# Fitting an antibody Fv to 4a-hydroxytetrahydrobiopterin dehydratase

A proline, set in a loop just past the end of a charged helix, was the landmark of this site. It belonged to 4a-hydroxytetrahydrobiopterin dehydratase from a Gammaproteobacteria bacterium, and the sequence used may be a single domain of that protein. Nothing was measured in the lab: all structures and binding outcomes were computational, predicted by a model.

Target sequence: MGNVEQGIRERLARELPQWSLEQDHLRRHYATGGWRTSMLLANGISHLAELAWHHPDLEVSWGGVVVRLRTHSENAITDKDFELAAMIEQSATWRPAEGSSLEGAPRQGQWRYLDEA

Starting antibody Fv: VH: DVQLQESGPSLVKPSQTLSLTCSVTGDSTKYFYRSWIRKFPGNRLEYMGYVMYSNLTNYNPSLKSRISITRDTSKNQYYLDLNSVTTEDTATYYCANGALDYWGQGTLVTVSA VL: DIVLTQSPATLSVTPGNSVSLSCRASQSVSDDLHWYQQKSHESPRLLIKYVSTRESGIPSRFRGRGRGTRFRLSINSVETEDFGMYFCQQYSNGLYTFGGGTKLEIK

Folding the sequences together gives this model.
């Protein structure tokens, strides 16, 4: 494992524990409860990508969304990829803080947003 | 430059909830997550789980029914609650940052009648 | 579930001699194998990351090697500050697994 690849894995372990380095991309799989939630998540990710002007590859299926990030113009994984991954992760996994008047999405059943990790 | 310090009671009775606080200073990023680990009297280490800034949690399956890890952003504090403790939960409890490269000093919690 | 088995459980050594500690994984862990040191009354400290890369500030007498399921930590010319517990550690799916540890003690 080269020094660049090792540095990427170290940063993922420190910042994005559910993300991995696969085929020279940062990769994350969000398991969802079905097509409706997969499409909602994909639209949310697309929104963030447009605001950031940095775009992932997405695979959308009934069971979830796979996100892959790389900076093609530099043929490398860069800070842009990590910054967008963090925005996506924070948005997709967000839950109200303890004591909030917001209840948060159901964690079980047909209305859940994501399957539990 | 990250400093972590555990605090809480050193003695808990069986069947009660063990509650600990991790206070963090020097943390420069809101995207980091925090972990709890414990060391049993026989020197075995057990990773307990983490909470992210988003409040996503991930727990060791062996503890999943009893553990809760939460945070308070305004105080930069992270909390461990372990329910229904027994004497087998006697251990030194540590909080750490992601990748486990910074650890608190640890706090010994004894579970005894 | 990946199990890390460390041997020996206790290793007695005279300062100045060299030792080698073993860690075996129940299935391949690729290069996600790391080593921690814990001295008495201290918190664990990362020594070696990704099998063989020393953490900043770690003396060159500490060397890691291995691949797949079999890993070793070598300490050349053990110094008195090296006595304590040594753990191997693996990372999988956002969760960490530790070996049972090897106690390095003065002979």
């Amino acid at each position: 494992m080269g020094n660049v690849e090792q540095g990427i894995r170290e940063r993922l372990a420190r910042e994005l524990p559910q993300w991995s380095l696969e085929q020279d991309h940062l990769r994350r799989h969000y398991a969802t409860g079905g097509w409706r939630t997969s499409m909602l998540l994909a639209n949310g990710i697309s929104h963030l990508a447009e605001l950031a002007w940095h775009h992932p590859d997405l695979e959308v299926s009934w069971g979830g969304v796979v996100v892959r990030l790389r900076t093609h113009s530099e043929n490398a994984i860069t800070d842009k990829d990590f910054e967008l991954a963090a925005m996506i992760e924070q948005s997709a996994t967000w839950r109200p803080a303890e004591g909030s008047s917001l209840e948060g999405a159901p964690r079980q059943g047909q209305w859940r947003y994501l399957d539990e990790a | 430059d990250v400093q972590l310090q555990e605090s809480g009671p050193s003695l808990v009775k069986p069947s009660q909830t063990l509650s600990l606080t991790c206070s963090v200073t020097g943390d420069s990023t809101k995207y980091f997550y925090r972990s709890w680990i414990r060391k049993f009297p026989g020197n075995r280490l057990e990773y307990m789980g983490y909470v992210m800034y988003s409040n996503l949690t991930n727990y060791n399956p062996s503890l999943k029914s009893r553990i809760s890890i939460t945070r308070d952003t305004s105080k930069n504090q992270y909390y461990l609650d372990l329910n229904s403790v027994t004497t087998e939960d006697t251990a030194t409890y540590y909080c750490a940052n992601g990748a486990l490269d910074y650890w608190g000093q640890g706090t010994l919690v004894t579970v005894s009648a | 579930d990946i199990v890390l088995t460390q041997s020996p459980a206790t290793l007695s050594v005279t300062p100045g001699n060299s030792v080698s500690l073993s860690c075996r994984a129940s299935q391949s862990v690729s290069d996600d194998l790391h080593w921690y040191q814990q001295k008495s009354h201290e918190s664990p400290r990362l020594l070696i990351k990704y099998v063989s890369t020393r953490e900043s500030g770690i003396p060159s007498r500490f060397r890691g090697r291995g691949r797949g399921t079999r890993f070793r930590l070598s300490i050349n010319s053990v110094e008195t500050e090296d006595f304590g517990m040594y753990f191997c550690q693996q990372y999988s799916n956002g969760l960490y697994t530790f070996g049972g540890g090897t106690k390095l003690e003065i002979k």

Numbering runs sequentially along each chain, without a standard antibody scheme. Binder residues are marked heavy or light, and all others are the target's.

In the starting model, the proline, P17, lay against heavy Y33, Y50 and M52. The light chain met the helix at Q6, R9 and E10, while heavy CDR-H2 reached across to Q90, T93 and R95. Each trial made one substitution in the current lead, the best design up to that point.

## 1. Light N93L

The model suggested that light N93L, in CDR-L3, raised affinity above that of the starting design. The asparagine had only grazed Q18, whereas the leucine rested against it and hydrogen-bonded to it through the backbone. Next door, light G94 gained a backbone-to-backbone hydrogen bond with P17. Farther off, heavy K64 bonded to the backbone of A117 and heavy N55 stopped leaning on R95.

Leucine's side chain cannot form hydrogen bonds, so it probably helped by covering the nonpolar part of Q18 and settling CDR-L3 against the target loop. This variant became the current lead.

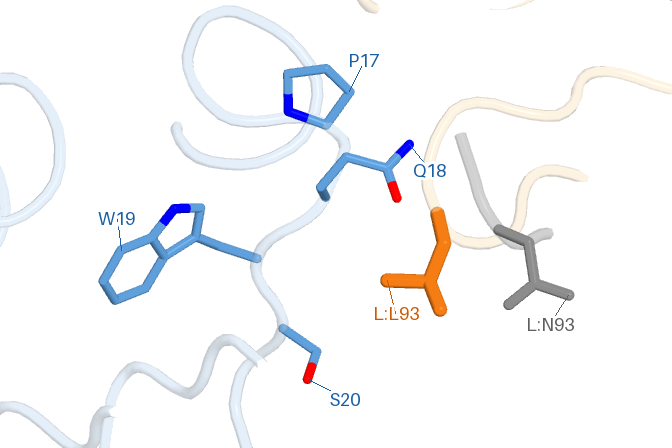
Light N93L beside target P17, Q18, W19 and S20, with the old side chain in gray, the new one in orange and target residues in blue. Here and below, any dashes link polar atoms that lie close in one sampled model; the discussion ignores those that don't recur across predictions.

## 2. Heavy F32K

With heavy F32K, in CDR-H1, predicted binding held roughly steady. Like the phenylalanine, the lysine lay against E15, and it added a backbone-to-backbone hydrogen bond with R14. However, heavy K30 now pressed its positive charge close to R14, and the salt bridge from heavy D101 to R14 disappeared. Gains and losses may have cancelled, and the current lead kept its phenylalanine.

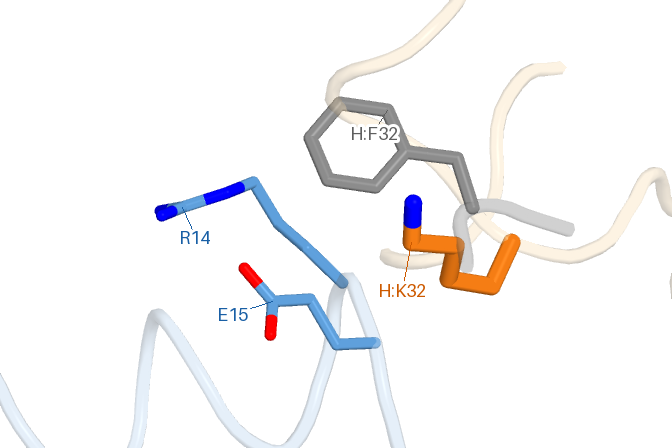
Heavy F32K beside target R14 and E15.

## 3. Light L93E

Given light L93E, the model expected diminished binding. The glutamate only brushed P17 and Q18, giving up both the leucine's close fit against Q18 and its backbone hydrogen bond. A carboxylate is costly to pull out of water, and this one found no positive partner. Together with the original asparagine, it suggested that a nonpolar side chain suited this spot better than a polar one. The leucine stayed.

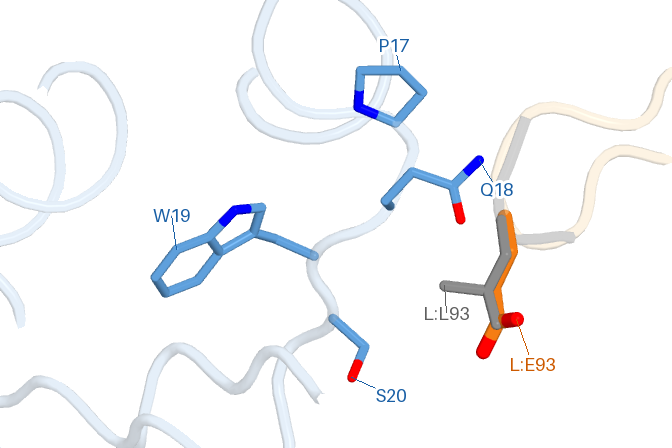
Light L93E beside target P17, Q18, W19 and S20.

## 4. Heavy Y50R

The model suggested that heavy Y50R, in CDR-H2, left affinity far lower than before. The tyrosine had lain against P17 and hydrogen-bonded to Q18. With arginine, the complex could not be placed reliably, so there were no new contacts to interpret. Aromatic rings make good partners for proline, and a flexible, charged side chain presumably could not supply the same surface. The substitution was dropped.

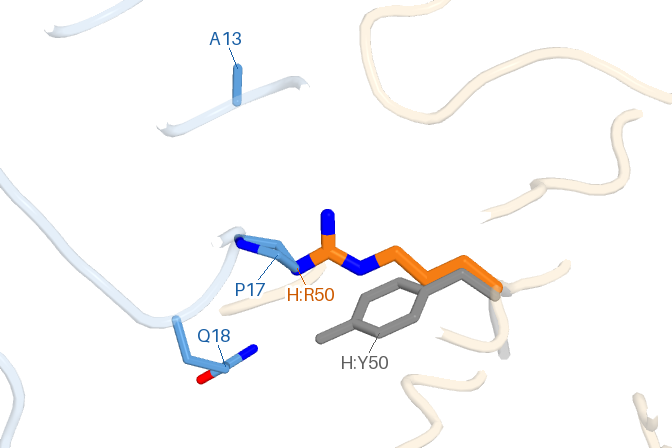
Heavy Y50R laid onto the current lead's pose, beside target A13, P17 and Q18.

## 5. Light Y91V

With light Y91V, in CDR-L3, predicted binding weakened sharply. The tyrosine had touched A13 and made a hydrogen bond to the backbone of P17, but the valine variant had no trustworthy docked arrangement. Valine is short and has no polar group, so it probably could neither fill the space nor supply that bond. The current lead was unchanged.

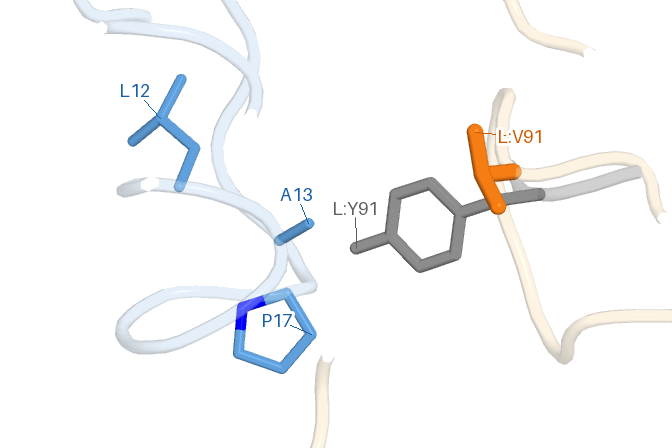
Light Y91V beside target L12, A13 and P17.

## 6. Heavy L56G

Given heavy L56G, in CDR-H2, the model expected improved binding. The leucine had rested on T93, which the glycine hardly reached. Around it, heavy M52 shifted from P17 to E89, heavy N55 regained its contact with R95, and heavy S54 eased off T93. Heavy K64 also lost its bond to A117.

These exchanges did not clearly explain the gain. Removing bulk, or adding glycine's backbone freedom, may have let CDR-H2 sit more comfortably. The variant became the current lead, carrying light N93L with it.

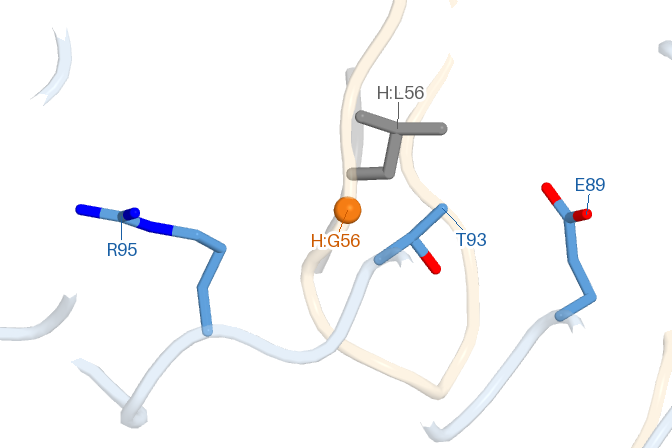
Heavy L56G beside target E89, T93 and R95.

## 7. Heavy F32K with heavy G56

The model suggested that heavy F32K, tried again on the new background, left affinity higher than before. Here the phenylalanine had touched both R14 and E15, while the lysine kept only E15. Light Y50 gained a hydrogen bond to the backbone of R9. The heavy D101 salt bridge to R14 was lost again, as were the contact of heavy Y31 with A86 and the snug fit of light T53 against Q6.

Lysine plausibly suited the acidic E15, although no salt bridge was modelled. The close approach of heavy K30 to R14 seen in trial 2 did not recur, which may explain why one substitution fared differently in two settings. This variant became the current lead.

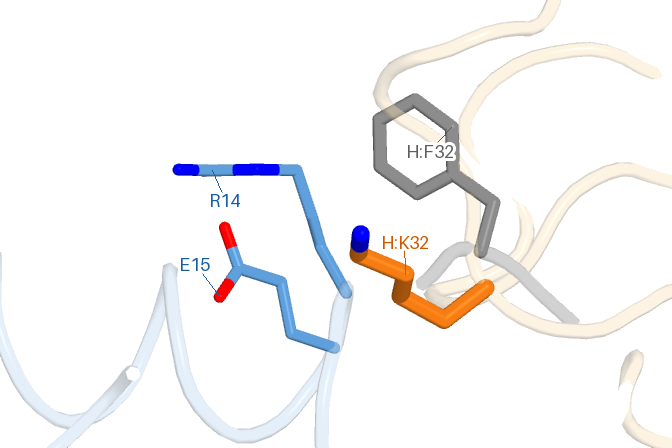
Heavy F32K beside target R14 and E15.

## 8. Heavy A99E

With heavy A99E, in CDR-H3, predicted binding fell steeply. The alanine had sat directly against A13, and with glutamate the model found no dependable way to dock the antibody. Two alanines in contact leave little room, so a longer, charged side chain probably crowded the helix and may also have been repelled by nearby E10. The alanine was retained.

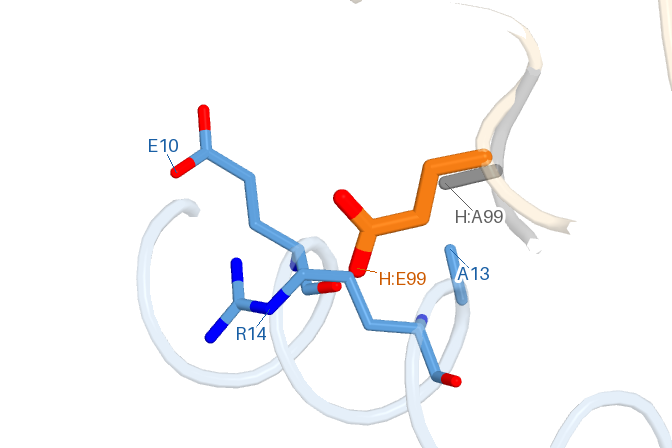
Heavy A99E laid onto the current lead's pose, beside target E10, A13 and R14.

## 9. Light Y91H

Given light Y91H, the model expected essentially unaltered binding. Histidine did what tyrosine had done in the current lead, lying against P17 and hydrogen-bonding to its backbone. Elsewhere, the salt bridge from light D32 to R9 and the bond from light Y50 to the E10 backbone vanished without evident cost. Set beside valine, this result suggested that the position needed a ring able to donate a hydrogen bond. The current lead kept tyrosine.

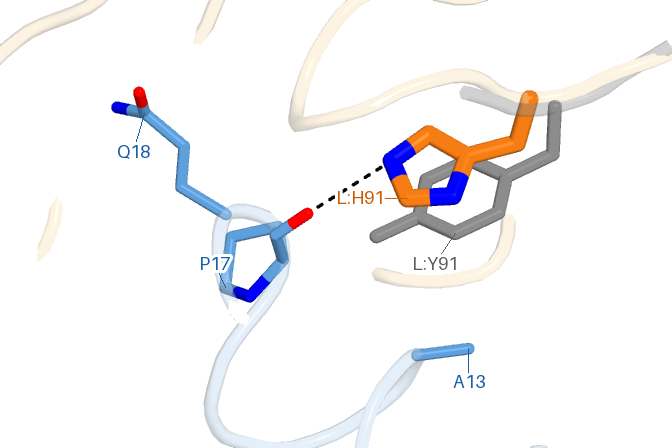
Light Y91H beside target A13, P17 and Q18.

## 10. Light D31E

The model suggested that light D31E, in CDR-L1, left affinity about where it was. Both acids touched M1, and heavy M52 regained contact with P17. The extra methylene probably mattered little beside the target's N-terminus, where chains tend to be mobile. The substitution was not carried forward.

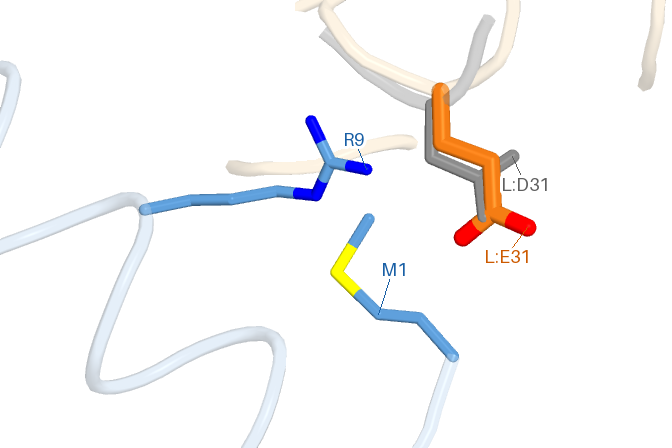
Light D31E beside target M1 and R9.

## 11. Light Y50N

With light Y50N, in CDR-L2, predicted binding weakened. The tyrosine had spread across M1, Q6, R9 and E10, hydrogen-bonding to the backbone at R9 and E10. Asparagine kept only the contacts with M1 and Q6, and the light D32 salt bridge to R9 also went. A new backbone bond between heavy A99 and A13 did not make up the difference. The smaller side chain seemed unable to span this face of the helix, and the tyrosine stayed.

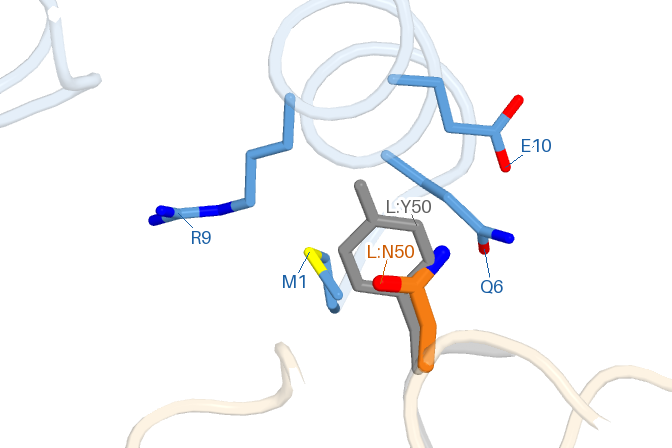
Light Y50N beside target M1, Q6, R9 and E10.

## 12. Light Y50H

Given light Y50H, the model expected greatly diminished binding. Histidine touched Q6 and E10 but lost M1, R9 and the tyrosine's backbone hydrogen bonds. The light D32 salt bridge disappeared again, though trial 9 had shown that this loss could be tolerated.

A ring alone was apparently insufficient here, and tyrosine's length and hydroxyl probably both mattered. The contacts did not explain why histidine fared worse than asparagine. The current lead was unchanged.

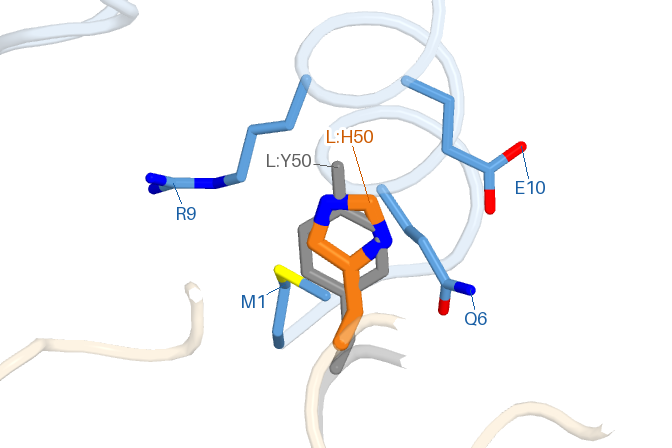
Light Y50H beside target M1, Q6, R9 and E10.

## 13. Light G94D

The model suggested that light G94D, in CDR-L3, lowered affinity. Aspartate made contact with Q18 but forfeited the glycine's backbone-to-backbone hydrogen bond with P17, while heavy A99 gained a backbone bond with A13. Glycine can adopt conformations that other residues find difficult, and adding a side chain probably disturbed the loop's close approach to P17. The glycine was kept.

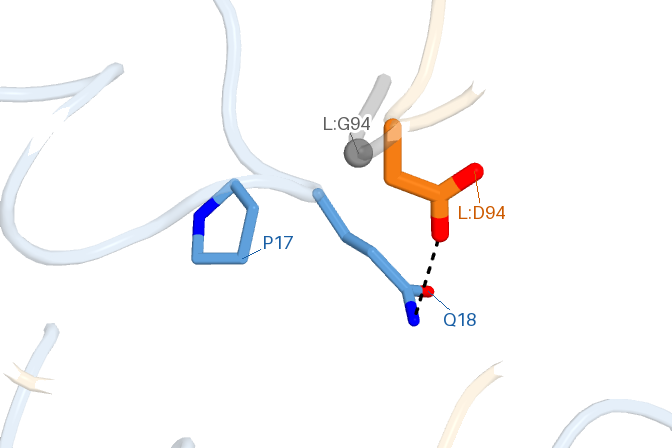
Light G94D beside target P17 and Q18.

## 14. Heavy Y53D

With heavy Y53D, in CDR-H2, predicted binding stayed much the same. Tyrosine and aspartate alike only skimmed Q90. Heavy M52, K64 and A99 picked up contacts with P17, E116 and A13, respectively, to no net effect. That a small acid could replace a large aromatic suggested a position facing mostly solvent. The current lead stood.

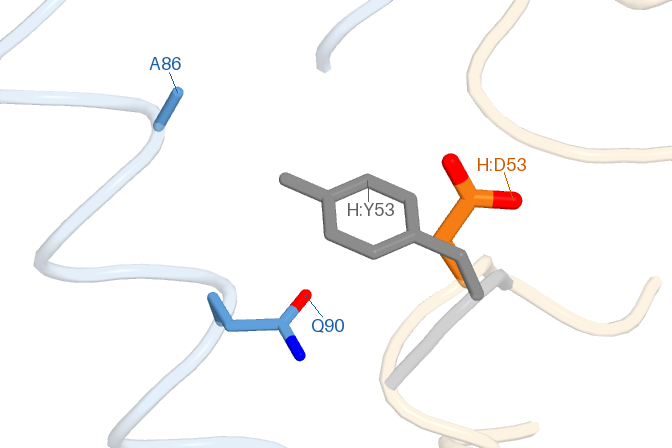
Heavy Y53D beside target A86 and Q90.

## 15. Heavy Y53I

Given heavy Y53I, the model expected little change in binding. Isoleucine, like the tyrosine it replaced, scarcely reached Q90, and no other contacts changed. Aromatic, acidic and aliphatic side chains had all fared alike, consistent with a position at the rim of the interface. The substitution was not adopted.

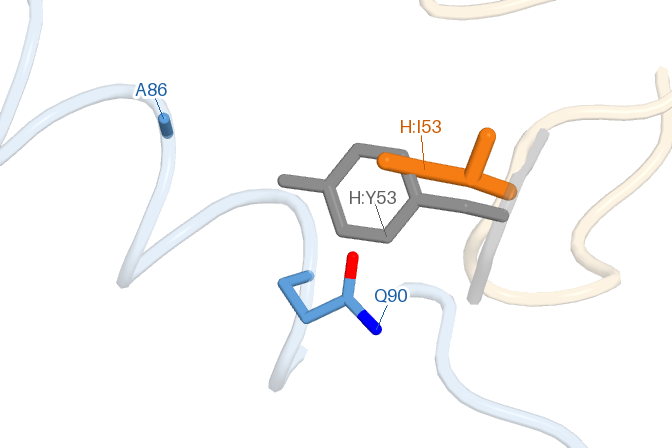
Heavy Y53I beside target A86 and Q90.

## The resulting design

The best design was the one from trial 7, combining light N93L, heavy L56G and heavy F32K. Its interface was modelled with confidence, and it was predicted to bind far better than the starting antibody.

Final sequence: VH: DVQLQESGPSLVKPSQTLSLTCSVTGDSTKYKYRSWIRKFPGNRLEYMGYVMYSNGTNYNPSLKSRISITRDTSKNQYYLDLNSVTTEDTATYYCANGALDYWGQGTLVTVSA VL: DIVLTQSPATLSVTPGNSVSLSCRASQSVSDDLHWYQQKSHESPRLLIKYVSTRESGIPSRFRGRGRGTRFRLSINSVETEDFGMYFCQQYSLGLYTFGGGTKLEIK

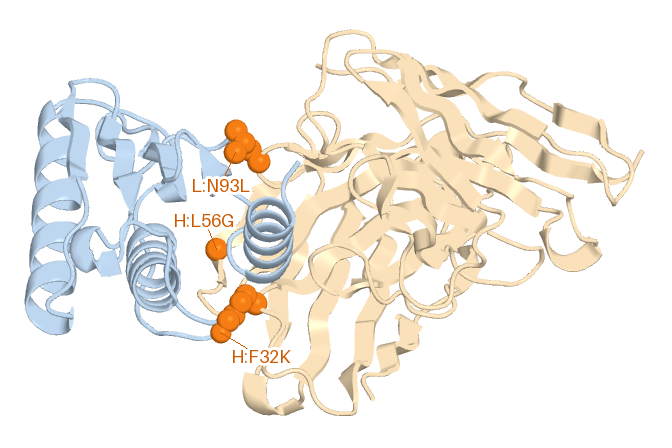
The whole final complex, with the target in pale blue, the binder in pale orange and side chains that differ from the start as orange spheres.

## What this target wants from a binder

Around P17 and Q18, the predictions favored rings that could also hydrogen-bond: tyrosine at heavy 50, and tyrosine or histidine at light 91. Heavy Y33 also covered P17 but was never varied. Glycine at light 94 allowed a backbone bond to the proline, and leucine was preferred at light 93, although its contact with Q18 was not evident in the final model.

Along the helix, the predictions favored tyrosine at light 50, spanning M1, Q6, R9 and E10, and a small alanine at heavy 99 against A13. Glycine was preferred to leucine at heavy 56, beside the untested heavy S54 and N55 that bonded to T93 and R95. Lysine at heavy 32, next to E15, helped only once that glycine was present. Heavy 53 and light 31 tolerated the changes tried.

The predictions argued against shrinking light Y50, replacing light Y91 with a short aliphatic residue, and putting charge into close-fitting positions, whether arginine at heavy 50 or an acid at heavy 99, light 93 or light 94.